Redesigning a nanobody against SepF

The target is the cell division protein SepF from Synechococcales, or possibly one domain of it: MFASQYSPLEIVLLKPERIEEMEQAVQWLQRHSTVVVDMALLDDSNAQRFIDFLSGAVWSLDGSIQRVSDEVIVAAPMAIRLTSGSEAETEI

The starting binder is a nanobody (VHH): QLQLVESGGGLVQAGGSLRLSCTASGSISGGGWFRQGPGKEREFVAYIAIDTGVTYYADSVKGRFTISRDNAKNTLYLQMNSLKSEDTAVYYCAAKPSWESGNRVWGKGTRVTVSS

Predicted complex (target, then binder):
């Protein structure tokens, strides 16, 4: 029996080459890890779809998601609060 | 202040179909459906992003349920096909006005009962 009473806090760094890798990102979130995604290898339309899919998954888990830069996002599970150091942050 | 009104629930035989509607009183960035079956915790069903139309589904409903939107009517739809007895639940619409606004807004729920 695996009891997930306590999981180590992990920050998983991903640099997807294909849109299909968004499912892997969701799997990490489901295991209570924070995911940082560098979308530099995706074209603009696939990057937006990746963001929207991850946002839906974050929604299902009551987590949070923020854009760090044009190409980098962070998604976190419910236990981890994302805080911006800038009040001018753009919404995702 | 944002309000969500669901409709479309009812009694249906296994293998049948229903379509749920959820109309929002204002602009939303994304929305979806959750459900709570008898004696169970509320669980996620489906999500749609308003701008791009990107969708996300719980594994238990993939291939059977389809979420969609009509932006002109501020309405989300959940088409439920090939219904099973385990789909019996109160279905709740939820939506978020923007990513910055914090909490999701919830509808009152609509009951779906699937009989064998």
């Amino acid at each position: 029996m695996f009891a997930s009473q306590y999981s180590p806090l992990e920050i998983v760094l991903l640099k997807p080459e294909r849109i299909e890798e968004m499912e892997q990102a969701v799997q990490w979130l489901q295991r209570h890890s924070t995911v940082v995604v560098d979308m530099a290898l995706l074209d603009d339309s696939n990057a937006q779809r990746f963001i929207d899919f991850l946002s839906g998954a974050v929604w299902s888990l009551d987590g949070s998601i923020q854009r760090v830069s044009d190409e980098v996002i962070v998604a976190a599970p419910m236990a981890i609060r994302l805080t911006s150091g800038s009040e001018a942050e753009t919404e995702i | 202040q944002l309000q969500l009104v669901e409709s479309g629930g009812g009694l249906v035989q296994a293998g049948g179909s229903l379509r749920l509607s959820c109309t929002a009183s204002g602009s939303i960035s994304g929305g979806g459906w959750f459900r709570q079956g008898p004696g169970k915790e509320r669980e996620f069903v489906a999500y749609i992003a308003i701008d791009t139309g990107v969708t996300y589904y719980a594994d238990s409903v993939k291939g059977r349920f389809t979420i969609s939107r009509d932006n002109a009517k501020n309405t989300l739809y959940l088409q439920m096909n090939s219904l099973k007895s385990e789909d019996t639940a109160v279905y709740y619409c939820a939506a978020k006005p923007s990513w910055e606004s914090g909490n999701r807004v919830w509808g009152k729920g609509t009951r779906v009962t699937v009989s064998s």

The site on SepF centres on a helix carrying D52, F53, G56 and W59, with a loop residue, D62, and a strand containing I65 to R67 nearby. Residues are numbered sequentially along each chain, not by an antibody scheme. All structures and outcomes here are computed, and none comes from an experiment. Each design makes one replacement in the current lead, initially the starting nanobody, and is compared with that lead.

What does R104N do? Prediction: binding is expected to stay about the same, and the current lead stands. The binder's arginine rests against target W59, hydrogen-bonds to its backbone and forms a salt bridge with target D62. Asparagine gives up the bridge but still touches and hydrogen-bonds to W59, which suggests that the charge pair is dispensable.

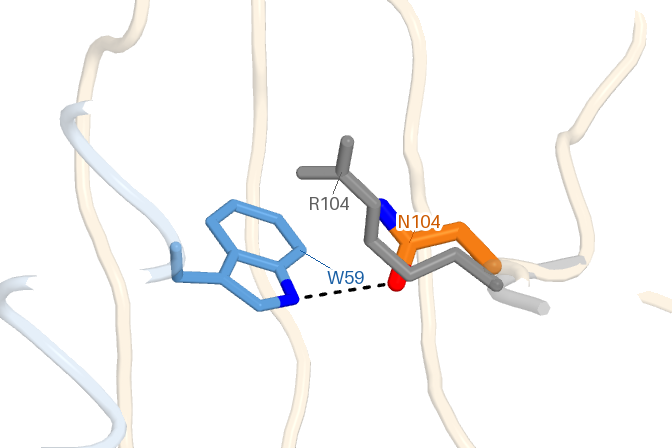
R104N beside target W59, with the old side chain in gray overlaid on the new pose, the new one in orange and the target in blue. In every panel, a dashed line is a polar contact in that particular model; some don't hold up in repeat predictions, and the text doesn't count them.

How does A49N fare? Prediction: the design is predicted to bind far worse. The binder's alanine sits against target D52, and with asparagine the nanobody has no reliable placement. A likely reason is that the gap beside the helix fits little more than a methyl group.

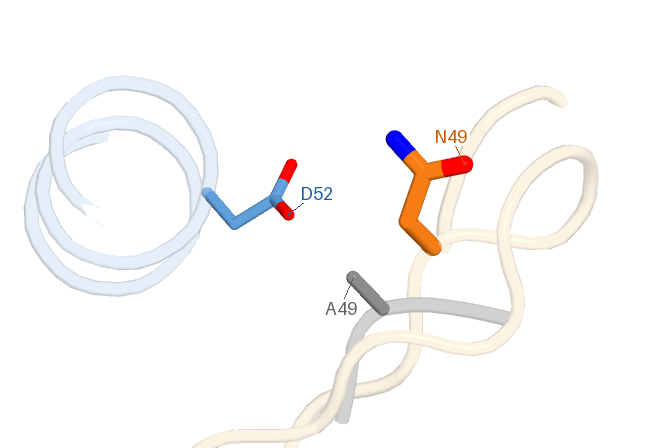
A49N next to target D52.

What follows from S98D? Prediction: the modelled interface improves greatly, and this design becomes the current lead. Neither serine nor aspartate makes a lasting contact with SepF, and binder R104 loses its hydrogen bond to the backbone of target W59. The contacts do not explain the gain.

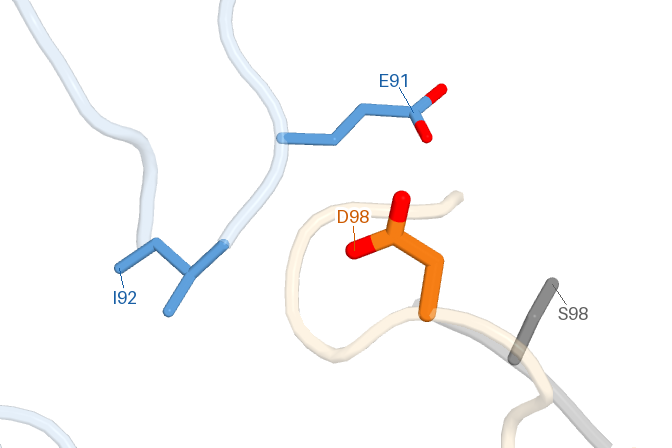
S98D shown with target E91 and I92.

How does E100H compare? Prediction: it is expected to reduce affinity sharply. Glutamate only grazes target I65, Q66 and R67, whereas histidine lies against R67 and makes a backbone hydrogen bond to Q66. Other contacts appear too, but binder T52 leaves target Q48, and binder V54 leaves target R49 and D52. Losing that helix packing, or the negative charge near R67, may outweigh the additions.

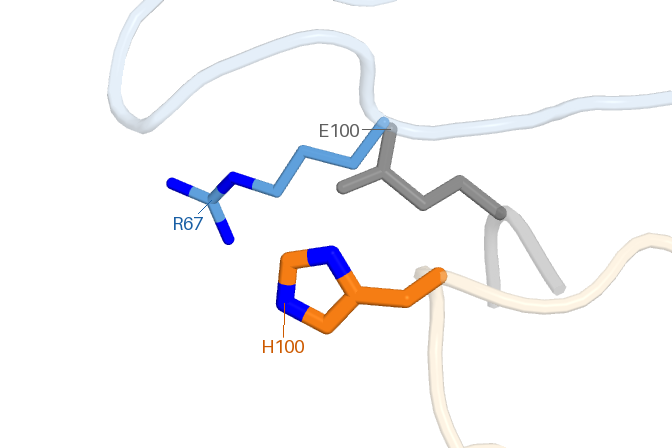
E100H near target R67, with the old binder overlaid on the new pose.

What happens with A49F? Prediction: the modelled interface deteriorates badly. Alanine's contact with target D52 gives way to a complex with no dependable arrangement. Phenylalanine is nonpolar where asparagine is polar, so their shared outcome points to size as the problem.

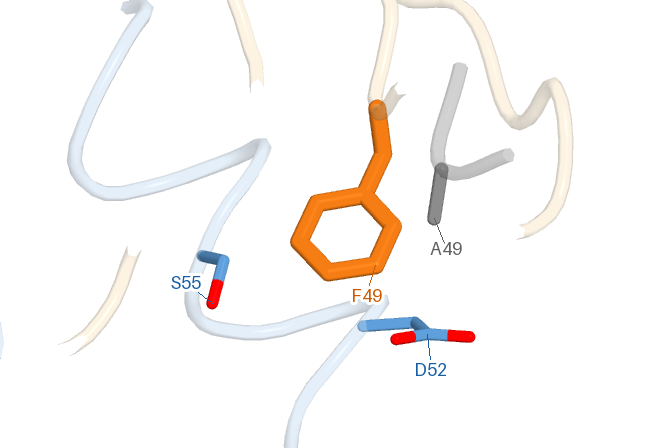
A49F with target D52 and S55.

What is the effect of D51H? Prediction: the replacement is predicted to impair binding. The binder's aspartate has no consistent partner on SepF, while histidine reaches target Q48. That added contact does not account for the decline, though aspartate might help shape the binder's own loop.

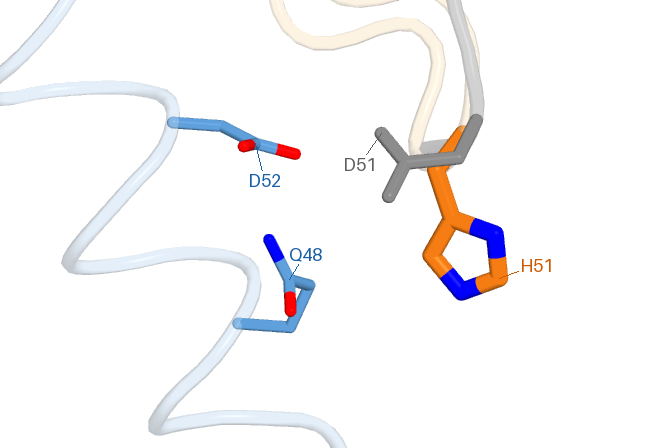
D51H alongside target Q48 and D52.

Where does G31E lead? Prediction: this design is expected to bind much worse. Glycine and glutamate both just brush target W59, so the contacts offer no explanation. Glycine permits backbone shapes that other residues resist, and the binder may need one here.

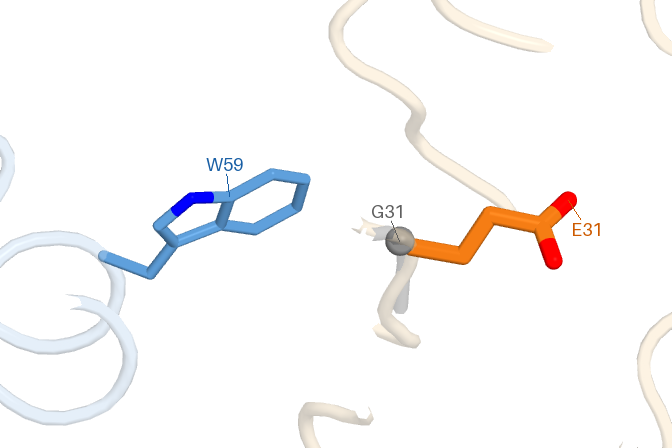
G31E near target W59.

What comes of K96A? Prediction: it is expected to enhance affinity, and it joins S98D in the current lead. Lysine lies against target W59, while alanine hardly reaches it. Meanwhile binder E100 settles against target R67. Removing a long, positive side chain may let this binder loop sit closer to the target's arginine.

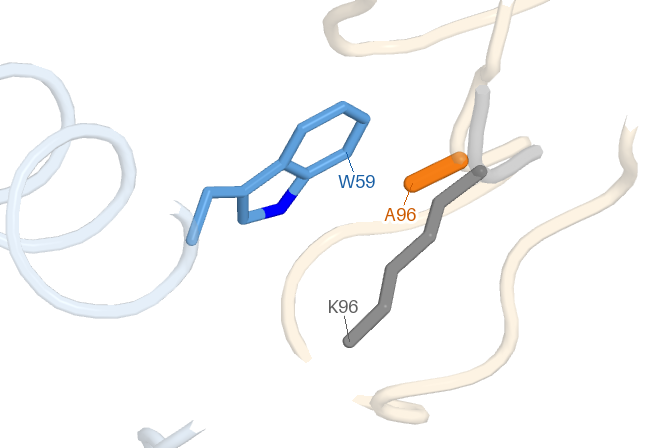
K96A beside target W59.

How does the interface respond to R104P? Prediction: the modelled interface deteriorates severely. Proline still meets target W59 but cannot form the salt bridge to D62. Binder V54, Y56 and E100 also lose interactions with target R49, V26 and R67, respectively. Since asparagine drops the D62 bridge at no apparent cost, proline's constrained backbone is the likelier cause.

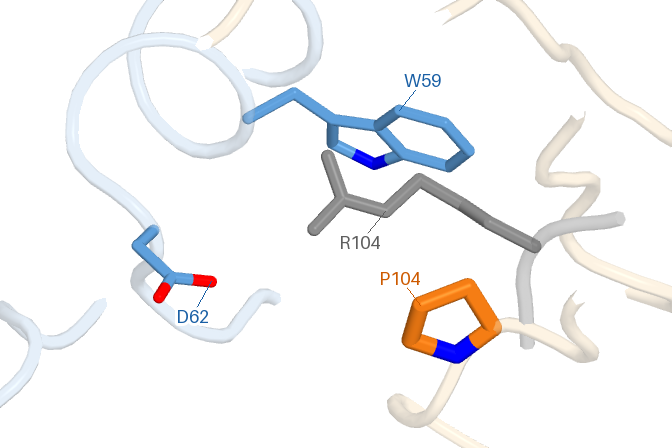
R104P with target W59 and D62.

What about G31R? Prediction: it is predicted to impair binding greatly. Arginine, like glycine, only skims target W59. Binder E100 gains a hydrogen bond to the backbone of target R67, while binder T52 loses touch with target Q48. With both charges faring poorly at position 31, the loss of glycine itself probably matters most.

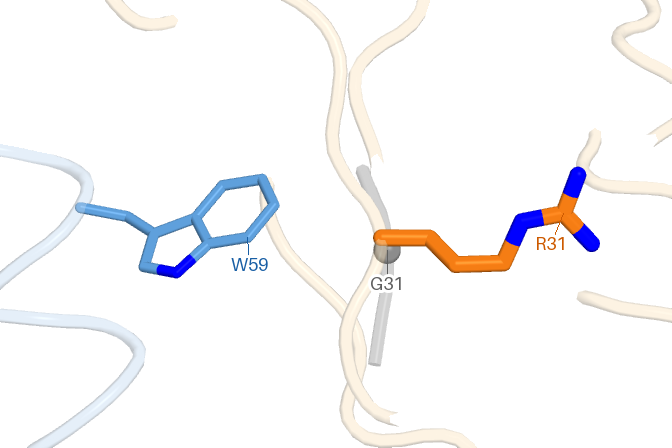
G31R next to target W59.

What does W99S change? Prediction: a large drop in affinity is expected. The binder's tryptophan spans target I51, I65 and R67, linking helix and strand with one broad ring system. Serine keeps no stable contact, and binder Y56 also comes away from target V26. A small polar group seems unable to cover this largely hydrophobic patch.

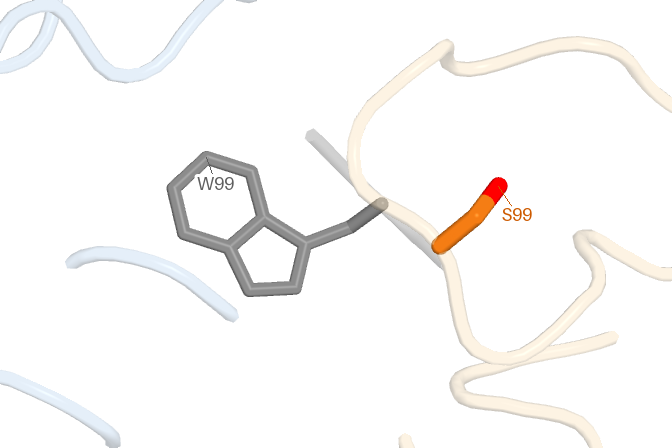
W99S with the old binder overlaid on the new pose and no target residue near enough to draw.

How does Y47L turn out? Prediction: the design is predicted to bind far worse. Tyrosine lies across target S55, G56 and W59. Leucine meets G56, W59 and S60 instead, and the nanobody shifts. Some new contacts form, but binder F44 leaves target W59, and binder V54 leaves target R49 and D52. A flat ring probably suits the shallow surface over the target's glycine better than a branched chain does.

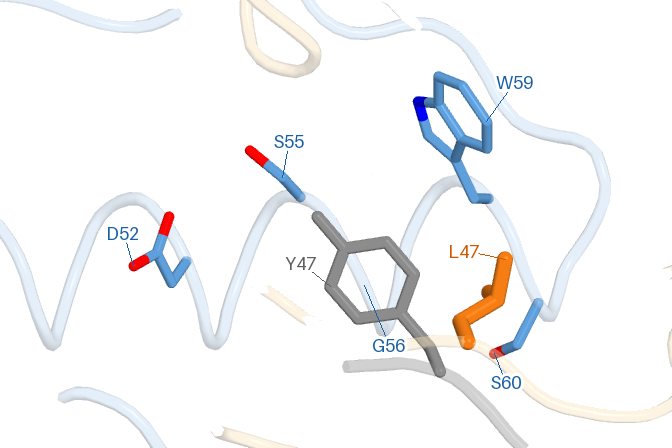
Y47L among target D52, S55, G56, W59 and S60.

And Y47N? Prediction: the modelled interface deteriorates. Asparagine keeps tyrosine's contacts with target G56 and W59 and hydrogen-bonds to the G56 backbone, but no longer covers S55. Binder W99 moves from target I51, I65 and R67 onto S55, G56 and W59. It may be filling the room tyrosine vacates, at the expense of its own patch.

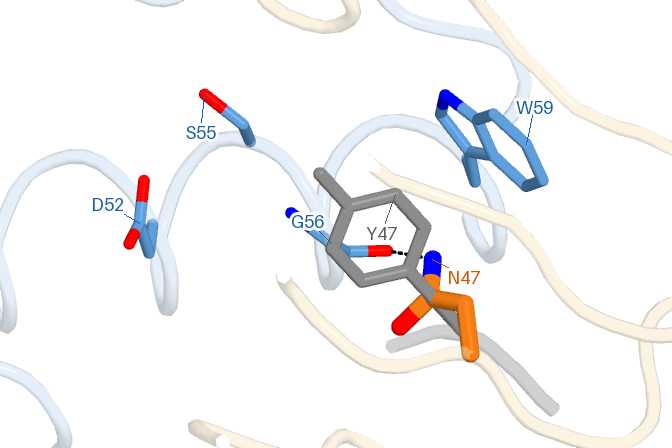
Y47N with target D52, S55, G56 and W59.

What results from A49I? Prediction: it is expected to reduce affinity substantially. Where alanine tucks against target D52, isoleucine leaves the nanobody's position uncertain. Polar, aromatic and branched replacements all behave alike here, strengthening the inference that space is tight.

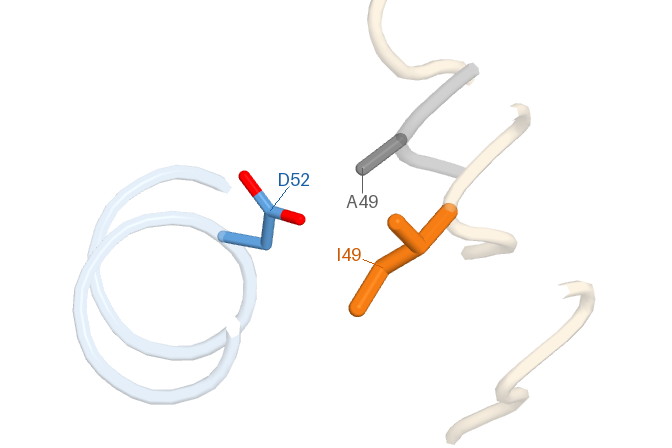
A49I beside target D52.

How does G30V play out? Prediction: modelled binding is essentially unchanged, so the current lead keeps glycine. Valine turns a glancing contact with target W59 into real packing, and binder Y47 gains hydrogen bonds to target S55 and the D52 backbone. Binder E100 picks up target Q66 but loses its salt bridge to R67. These changes may simply cancel.

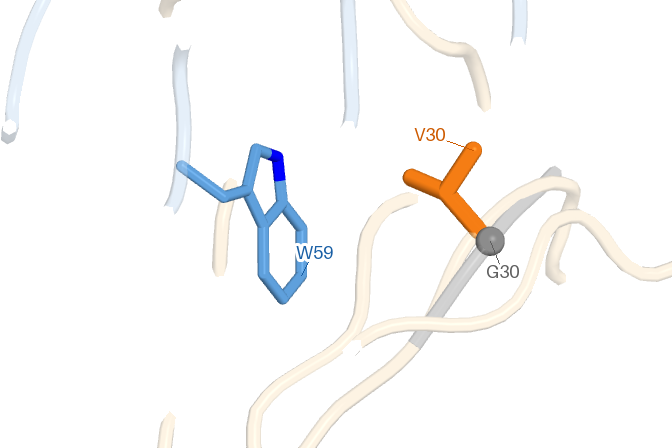
G30V near target W59.

What does W99Y bring? Prediction: this design is predicted to bind worse. Tyrosine retains target I51 and R67 and hydrogen-bonds to the latter, but misses I65. Binder E100 loses its salt bridge to R67, and binder Y56 its contact with target V26. The smaller ring appears to be only a partial substitute for tryptophan.

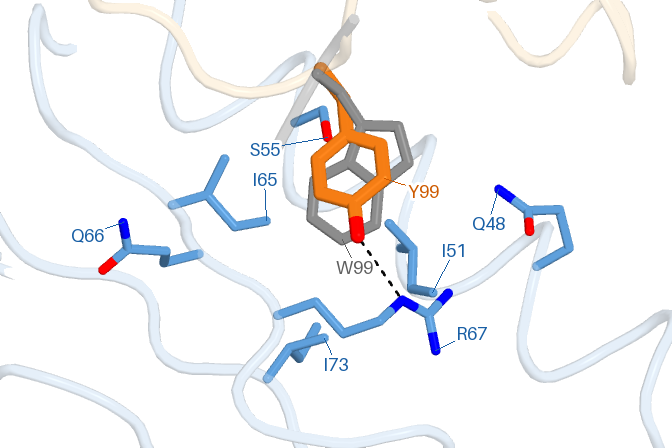
W99Y among target Q48, I51, S55, I65, Q66, R67 and I73.

The best design overall is S98D/K96A, which has a confidently modelled interface and is predicted to bind far better than the starting nanobody. Its sequence is: QLQLVESGGGLVQAGGSLRLSCTASGSISGGGWFRQGPGKEREFVAYIAIDTGVTYYADSVKGRFTISRDNAKNTLYLQMNSLKSEDTAVYYCAAAPDWESGNRVWGKGTRVTVSS

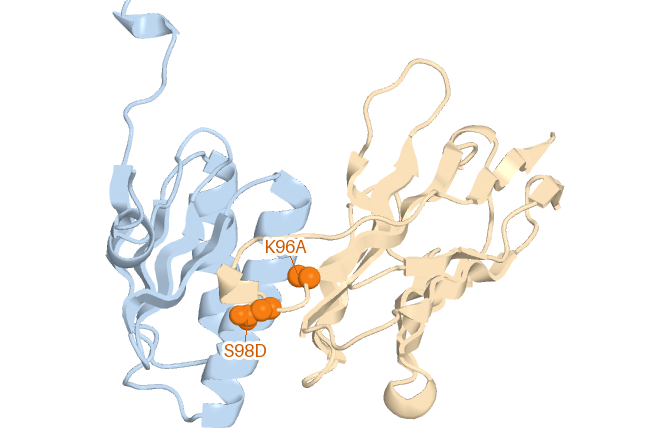
The whole complex, with SepF in pale blue, the binder in pale orange and the S98D/K96A side chains as orange spheres.

What does SepF want from a binder? The predictions favor broad, largely aromatic coverage of its helix. Binder F34, F44, Y47, A94 and R104 gather around target W59, while binder Y56 covers target V26, F53, G56, A57 and S60. Binder A49, T52 and V54 meet target D52, with the threonine supplying a hydrogen bond. Of these binder positions, only 47, 49 and 104 are varied, so the case for the rest lies in contacts alone.

On the binder, the predictions favor tyrosine at 47, a small alanine at 49 and glycine at 31. Toward the target's strand, they favor tryptophan at 99 to bridge target I51 and I65, and glutamate at 100 to pair with target R67. Alanine at binder position 96 and aspartate at 98 help despite little or no direct contact, and 104 accepts arginine or asparagine. They argue against bulk at 49, charged residues at 31, histidine at 51 or 100, proline at 104 and smaller side chains at 47 or 99, even when the replacement offers a new hydrogen bond.